A minibinder against cyanobacterial Cas4

The target was the CRISPR-associated exonuclease Cas4 from Cyanobacteriota: MQDDYLPLAYLNAWEYCPRRFYLEYQLGEMADNEHIILGRHLHRVVDDEGQQYDGDILTRRHQWVWSDRLRVKGVIDLVEQQGDQLIPVEFKKGAMGRHLSDHFQLCAAGLCLEERTQQPITHGEIFYHSNRRRQHVPFTPELRQATEDAILAAHDSLNAPIPKPITNKRKCQACSLQGICLPFEVNLLRETT

The starting design was a 63-residue minibinder: MIADRYLSPELREKLERAETLFDLLDLIDEIKFDNPGISREDMQEVKAEISPVVMARIRRARR

Structure prediction before any mutation:
Amino acid sequence: MQDDYLPLAYLNAWEYCPRRFYLEYQLGEMADNEHIILGRHLHRVVDDEGQQYDGDILTRRHQWVWSDRLRVKGVIDLVEQQGDQLIPVEFKKGAMGRHLSDHFQLCAAGLCLEERTQQPITHGEIFYHSNRRRQHVPFTPELRQATEDAILAAHDSLNAPIPKPITNKRKCQACSLQGICLPFEVNLLRETT
Amino acid sequence: MIADRYLSPELREKLERAETLFDLLDLIDEIKFDNPGISREDMQEVKAEISPVVMARIRRARR
């Protein structure tokens, strides 16, 4: 049982707001997380498509990855082999933004592949469907360190009291967990005491 | 070679045929599944022994 491995997708929530990550993790572990993971694992085993060429680039879809060192897990949408390098590729439906959370998720996937192959994974790519844009994401030492720090911090937060809400009103107004989180109410109480 | 402890004849044949990084990923997964008690240290040493072999083939095939 690997129930302390963080799904890569939760790094998006962590970068948005630590309290959002905490709430999503608790809800996911209590609700449907096991069912979703089992369904994807079974699909992967049954639907073994093997490798395919796209021109001279060998690809594999829905590559399951994990890192025992970082205690993360997930599925990469696409992995390309270009020459002697693996390139993780994530597909996003929206338009390209400058979202650090997408970079953390992608870099964490690269770190998983490095751990497994012991070969360098120097960059990844994000393909945005709505504007058909492909973003090149170098896995610099700075991004690698920030990604590992975020993973460690996310793990540590699950052993601490629920994080306090952030004070960014625009983020909180856009957050779908606002009704559970109660950020405006909690922050008001902190200011009046 | 520490890999000799953990590679069945079937897995050794797969190592000899491995020509892609995906073959390497799959081989490493299969070694772990065949040897669930393998220590992290031993698994790291196995990876260090087999990865250069597959990488040499990958780099040779590119030329």

At the outset, the binder's third helix laid Leu21, Phe22 and Leu25 against a patch around target Leu58, Val79, Leu86 and Leu113, and reached toward Trp66. Its fourth helix met target Asp84 and the stretch from Glu115 to Gln119. All structures and binding effects here were computed, not measured.

Step 1. Changing binder phenylalanine 22 to tryptophan, aspartate 29 to glutamate and serine 51 to glutamate lowered predicted affinity sharply. No reliable complex emerged. Phe22 had sat among target Leu58, Arg60, Val79 and Leu86, where a larger ring may not fit, though the other mutations could share the blame.

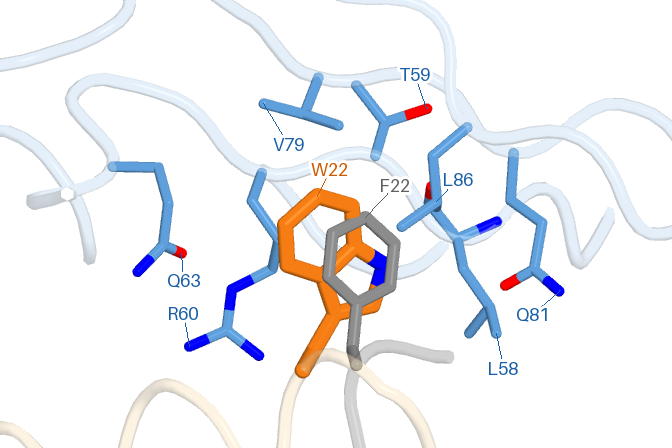
Binder phenylalanine 22 to tryptophan near target Leu58, Arg60 and Leu86, with the old side chain gray, the new orange and the target blue. In every panel, a dashed line is a polar contact in that particular model; the description keeps to bonds found in a majority of the models.

Step 2. With binder aspartate 23 to serine, leucine 24 to isoleucine and leucine 25 to tyrosine, predicted affinity fell steeply. Tyr25 hydrogen-bonded to the backbone of target Trp64 but left Leu86, and binder Thr20 and Phe22 lost target Gln51. The bulkier ring may have shifted the helix.

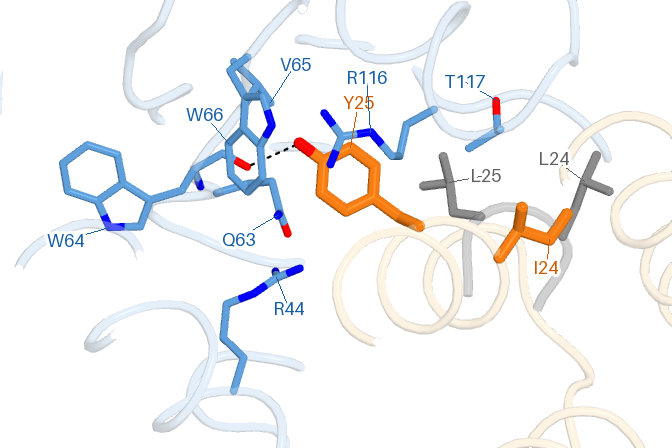
Binder leucine 25 to tyrosine and leucine 24 to isoleucine, near target Trp64, Arg116 and Thr117.

Step 3. Binder aspartate 23 to tyrosine, leucine 25 to alanine and arginine 62 to lysine were together predicted to be very harmful. The binder's placement became uncertain. Alanine probably could not fill the space Leu25 had occupied beside target Leu86 and Leu113.

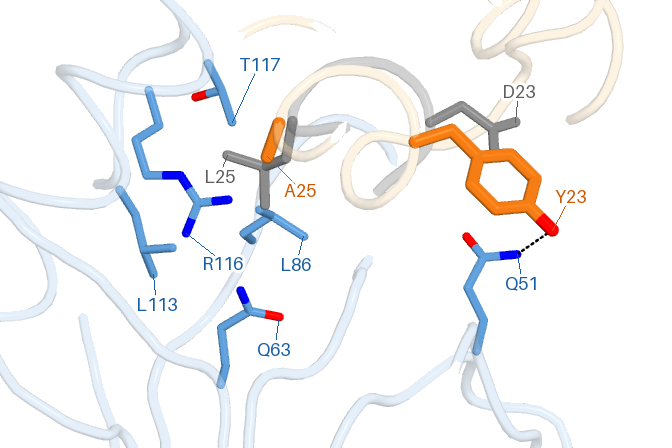
Binder leucine 25 to alanine and aspartate 23 to tyrosine, near target Gln51, Leu86 and Leu113.

Step 4. Combining binder phenylalanine 22 to tryptophan, methionine 55 to histidine and arginine 62 to asparagine gave far lower predicted affinity. Again no dependable complex formed. Trp22, shared with step 1, was the natural suspect, although Met55 had also touched target Asp84 and Gln119.

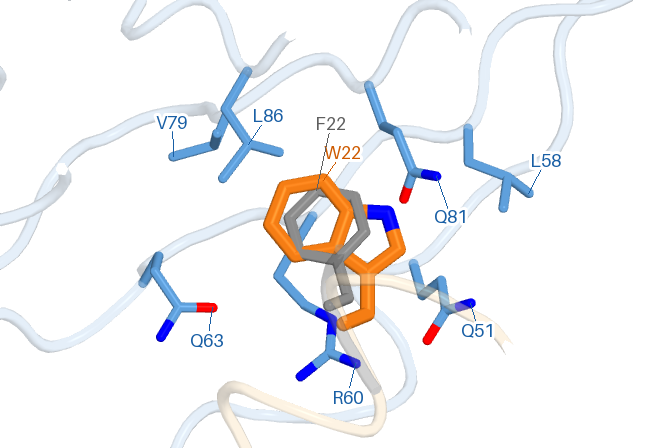
Binder phenylalanine 22 to tryptophan, near target Leu58, Val79 and Leu86.

Step 5. Binder isoleucine 58 to methionine left predicted affinity about level and was not kept. Both side chains rested against target Asp84, suggesting that this edge position was indifferent to branching.

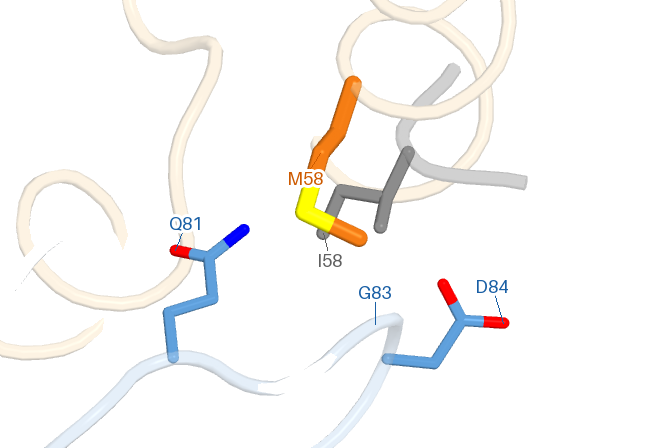
Binder isoleucine 58 to methionine, beside target Gly83 and Asp84.

Step 6. Binder threonine 20 to glutamate was predicted to be harmless, with no gain. This loop residue stayed against target Leu58 and traded a hydrogen bond with Gln51 for one with Gln81, apparently an even exchange. The starting design remained the running best.

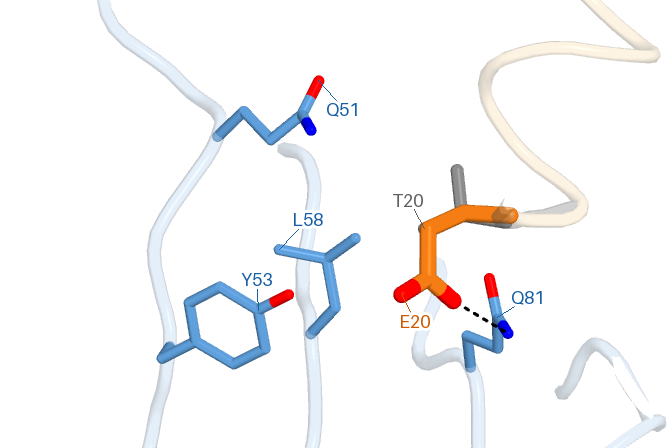
Binder threonine 20 to glutamate, among target Gln51, Leu58 and Gln81.

Step 7. After binder phenylalanine 22 to isoleucine, leucine 25 to methionine and isoleucine 28 to arginine, predicted affinity decreased greatly. The complex could not be modelled with confidence. Both central hydrophobic side chains changed shape, and Arg28 may have brought positive charge near target Arg116.

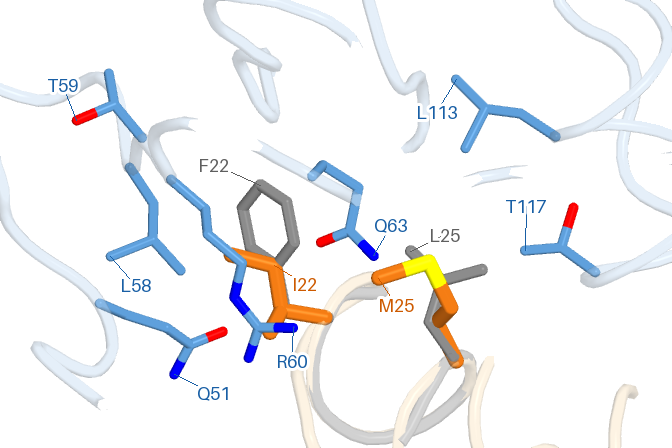
Binder phenylalanine 22 to isoleucine and leucine 25 to methionine, overlaid on the earlier pose near target Leu58, Arg60 and Leu113.

Step 8. Binder leucine 11 to glutamine, aspartate 29 to arginine and lysine 32 to isoleucine raised predicted affinity, making a new running best. Position 29 exchanged a salt bridge with target Arg116 for one with Glu49, and touched Val46 as well as Trp66. Position 32 gave up its bridge to target Asp68 to lie against Trp66. Gln11 made no lasting contact. Better coverage of the tryptophan may have helped.

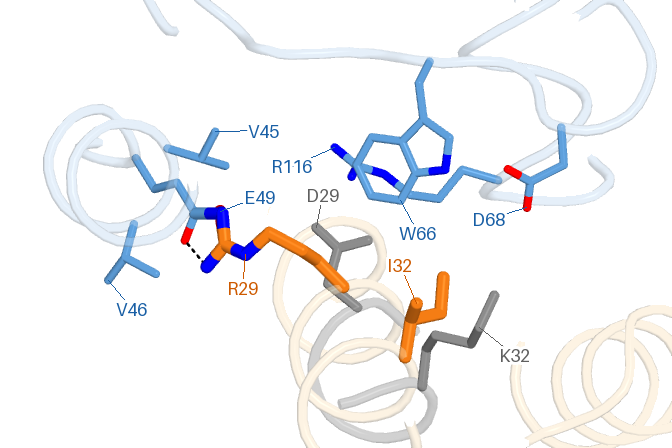
Binder aspartate 29 to arginine and lysine 32 to isoleucine, near target Glu49, Trp66 and Asp68.

Step 9. Predicted affinity was much lower with binder threonine 20 to aspartate, lysine 47 to aspartate and isoleucine 58 to methionine. No trustworthy pose remained. Thr20 had hydrogen-bonded to target Gln51, and Lys47 to the backbone of Glu115. Met58 had been harmless alone, pointing toward the aspartates or the combination.

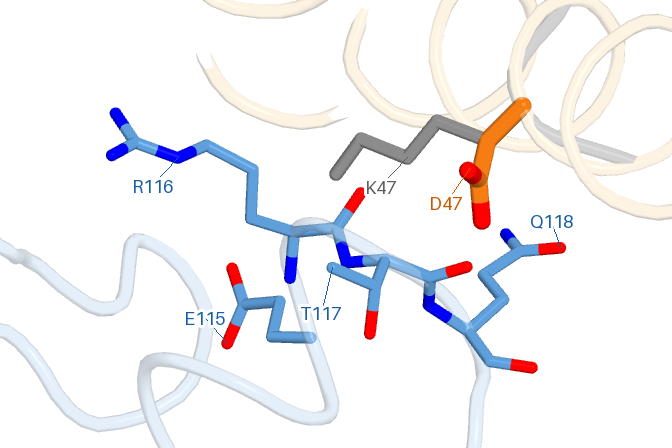
Binder lysine 47 to aspartate, overlaid on the earlier pose near target Glu115, Arg116 and Gln118.

Step 10. Binder phenylalanine 33 to glutamate, lysine 47 to aspartate and methionine 55 to arginine increased predicted affinity, and all joined the running best. Glu33 reached target His41 and Leu42, where phenylalanine had made no stable contact. Binder Asp47 formed a salt bridge with target Arg116, despite the like charge of nearby Glu115. Arg55 added hydrogen bonds to the backbone of target Thr117 and Gln118. No single mutation could be credited, but Asp47 was evidently acceptable here, casting suspicion on Asp20 in step 9.

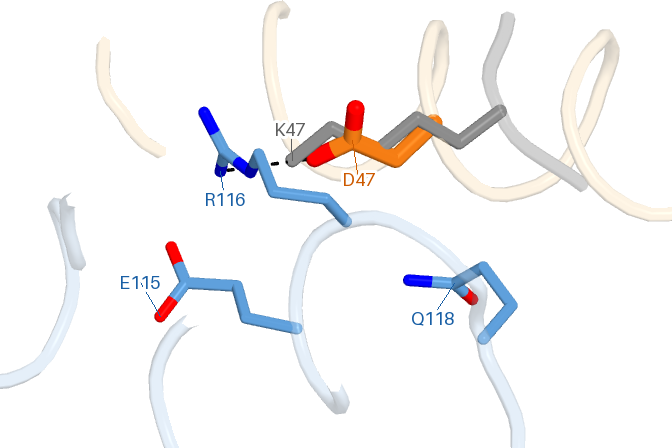
Binder lysine 47 to aspartate, beside target Glu115, Arg116 and Gln118.

Step 11. Binder glutamate 33 to aspartate, serine 51 to threonine and arginine 55 to asparagine caused a large fall in predicted affinity. Asp33 lost touch with the target, Thr51 lacked serine's hydrogen bond to the backbone of target Arg116, and Asn55 lost Asp84 and the Gln118 backbone bond. Shorter reach at 33 and 55 plausibly contributed.

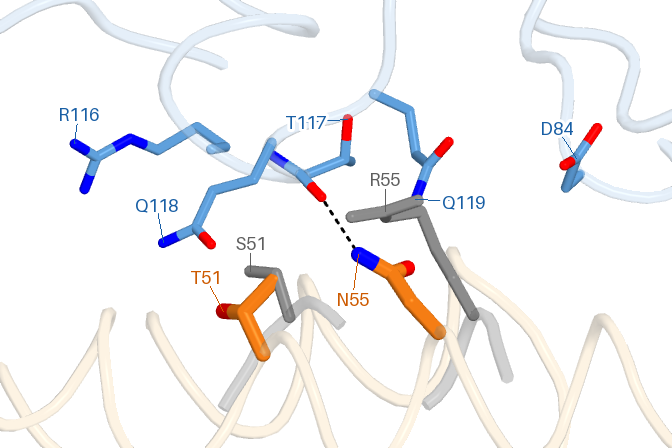
Binder arginine 55 to asparagine and serine 51 to threonine, near target Asp84, Arg116 and Gln118.

Step 12. When the binder took glutamate 33 to tyrosine, aspartate 47 to leucine and arginine 55 to threonine, predicted affinity decreased heavily. Tyr33 only grazed target His41, Leu47 could not bridge to Arg116, and Thr55 kept just Gln119. Losing these polar links probably loosened the fourth helix.

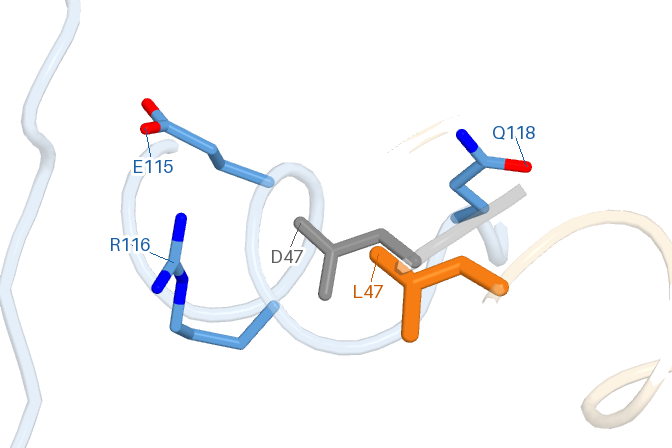
Binder aspartate 47 to leucine, beside target Glu115, Arg116 and Gln118.

Step 13. Binder isoleucine 32 to histidine was predicted to be helpful and entered the running best. Histidine kept the contact with target Trp66 and added Gln2. A polar ring may suit a spot between an aromatic side chain and an amide, and this gain came from one mutation alone.

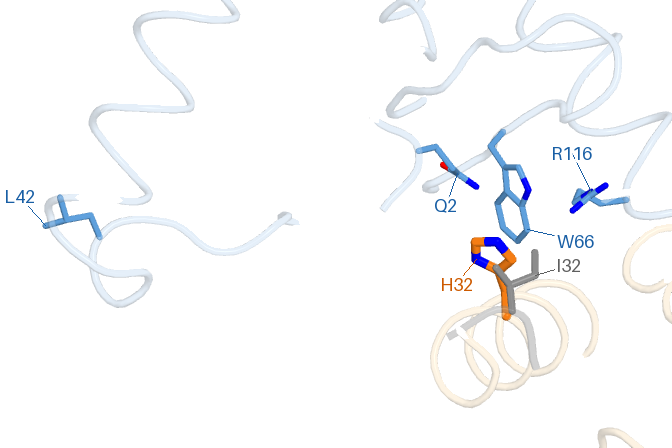
Binder isoleucine 32 to histidine, near target Gln2 and Trp66.

Step 14. Binder leucine 25 to arginine, arginine 29 to lysine and arginine 62 to leucine sent predicted affinity far lower. The binder found no convincing placement. Leu25 had touched target Arg116, which an arginine might repel, while Arg29 had by then bridged to target Asp47 and lain against Trp64.

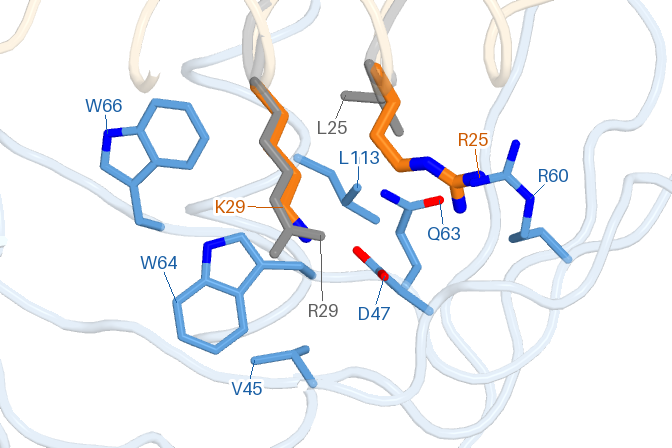
Binder leucine 25 to arginine and arginine 29 to lysine, overlaid on the earlier pose near target Asp47, Arg60 and Trp64.

Step 15. Binder leucine 21 to tryptophan barely changed predicted affinity and was set aside. The backbone hydrogen bond to target Gln81 survived, and the ring reached Thr117 and Gln119, but binder Arg55 lost Gln119. The gains and losses seemed to cancel.

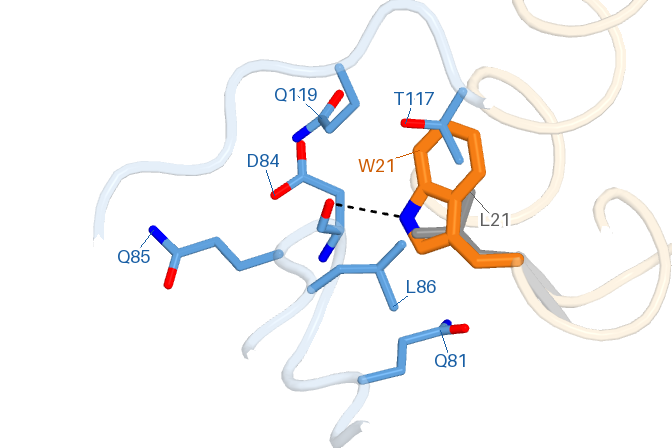
Binder leucine 21 to tryptophan, among target Gln81, Leu86, Thr117 and Gln119.

Step 16. With binder aspartate 26 to glutamate, predicted affinity held steady, so aspartate stayed. Either acid formed the salt bridge with target Arg60, suggesting that length mattered little.

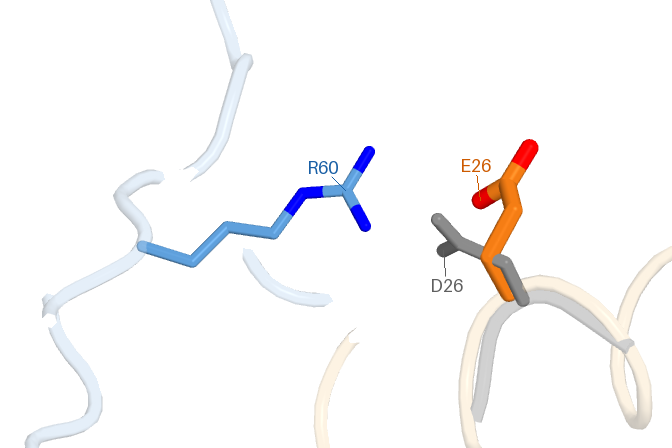
Binder aspartate 26 to glutamate, facing target Arg60.

Step 17. Binder arginine 29 to tyrosine was predicted to be roughly neutral and was not adopted. The salt bridge with target Asp47 disappeared, but the ring met Leu42, Trp64 and Trp66, which probably compensated.

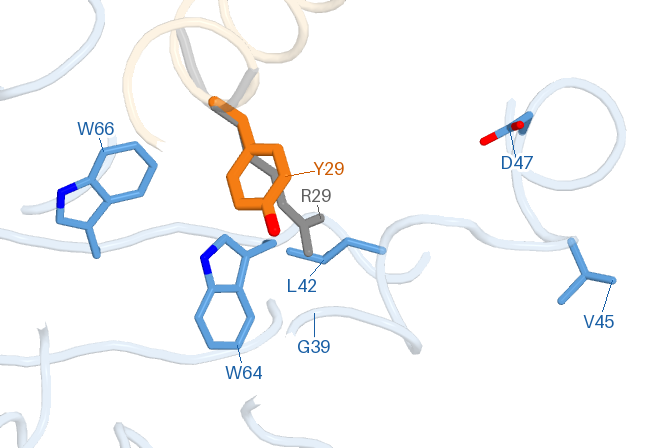
Binder arginine 29 to tyrosine, among target Leu42, Asp47, Trp64 and Trp66.

The best design overall came from step 13, with predicted affinity far higher than at the start and a confidently modelled interface. It carried Gln11, Arg29, His32, Glu33, Asp47 and Arg55: MIADRYLSPEQREKLERAETLFDLLDLIREIHEDNPGISREDMQEVDAEISPVVRARIRRARR

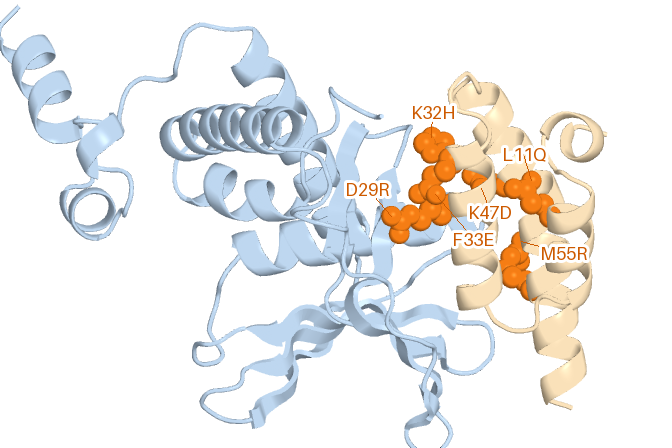
The final complex, target pale blue and binder pale orange, with side chains that differ from the start as orange spheres.

The predictions favored keeping binder Phe22 against target Leu58, Val79 and Leu86, with Leu25 close by. Every variant that replaced either fared much worse, although each carried other mutations too. Beside target Trp64 and Trp66, they favored arginine or tyrosine at binder position 29 and histidine at 32. Either acid at 26 suited target Arg60.

On the fourth helix, the preferred set was aspartate at 47 facing target Arg116, with a small serine at 51 and a long arginine at 55 bonding to the target backbone. It arose alongside binder Glu33, whose own contacts did not persist in the final model. Binder positions 20, 21 and 58 each tolerated a substitution without benefit. The predictions argued against resizing the hydrophobic pair, placing positive charge at binder 25 or 28 near target Arg116, and shortening Arg55, though each warning rested on combined mutations.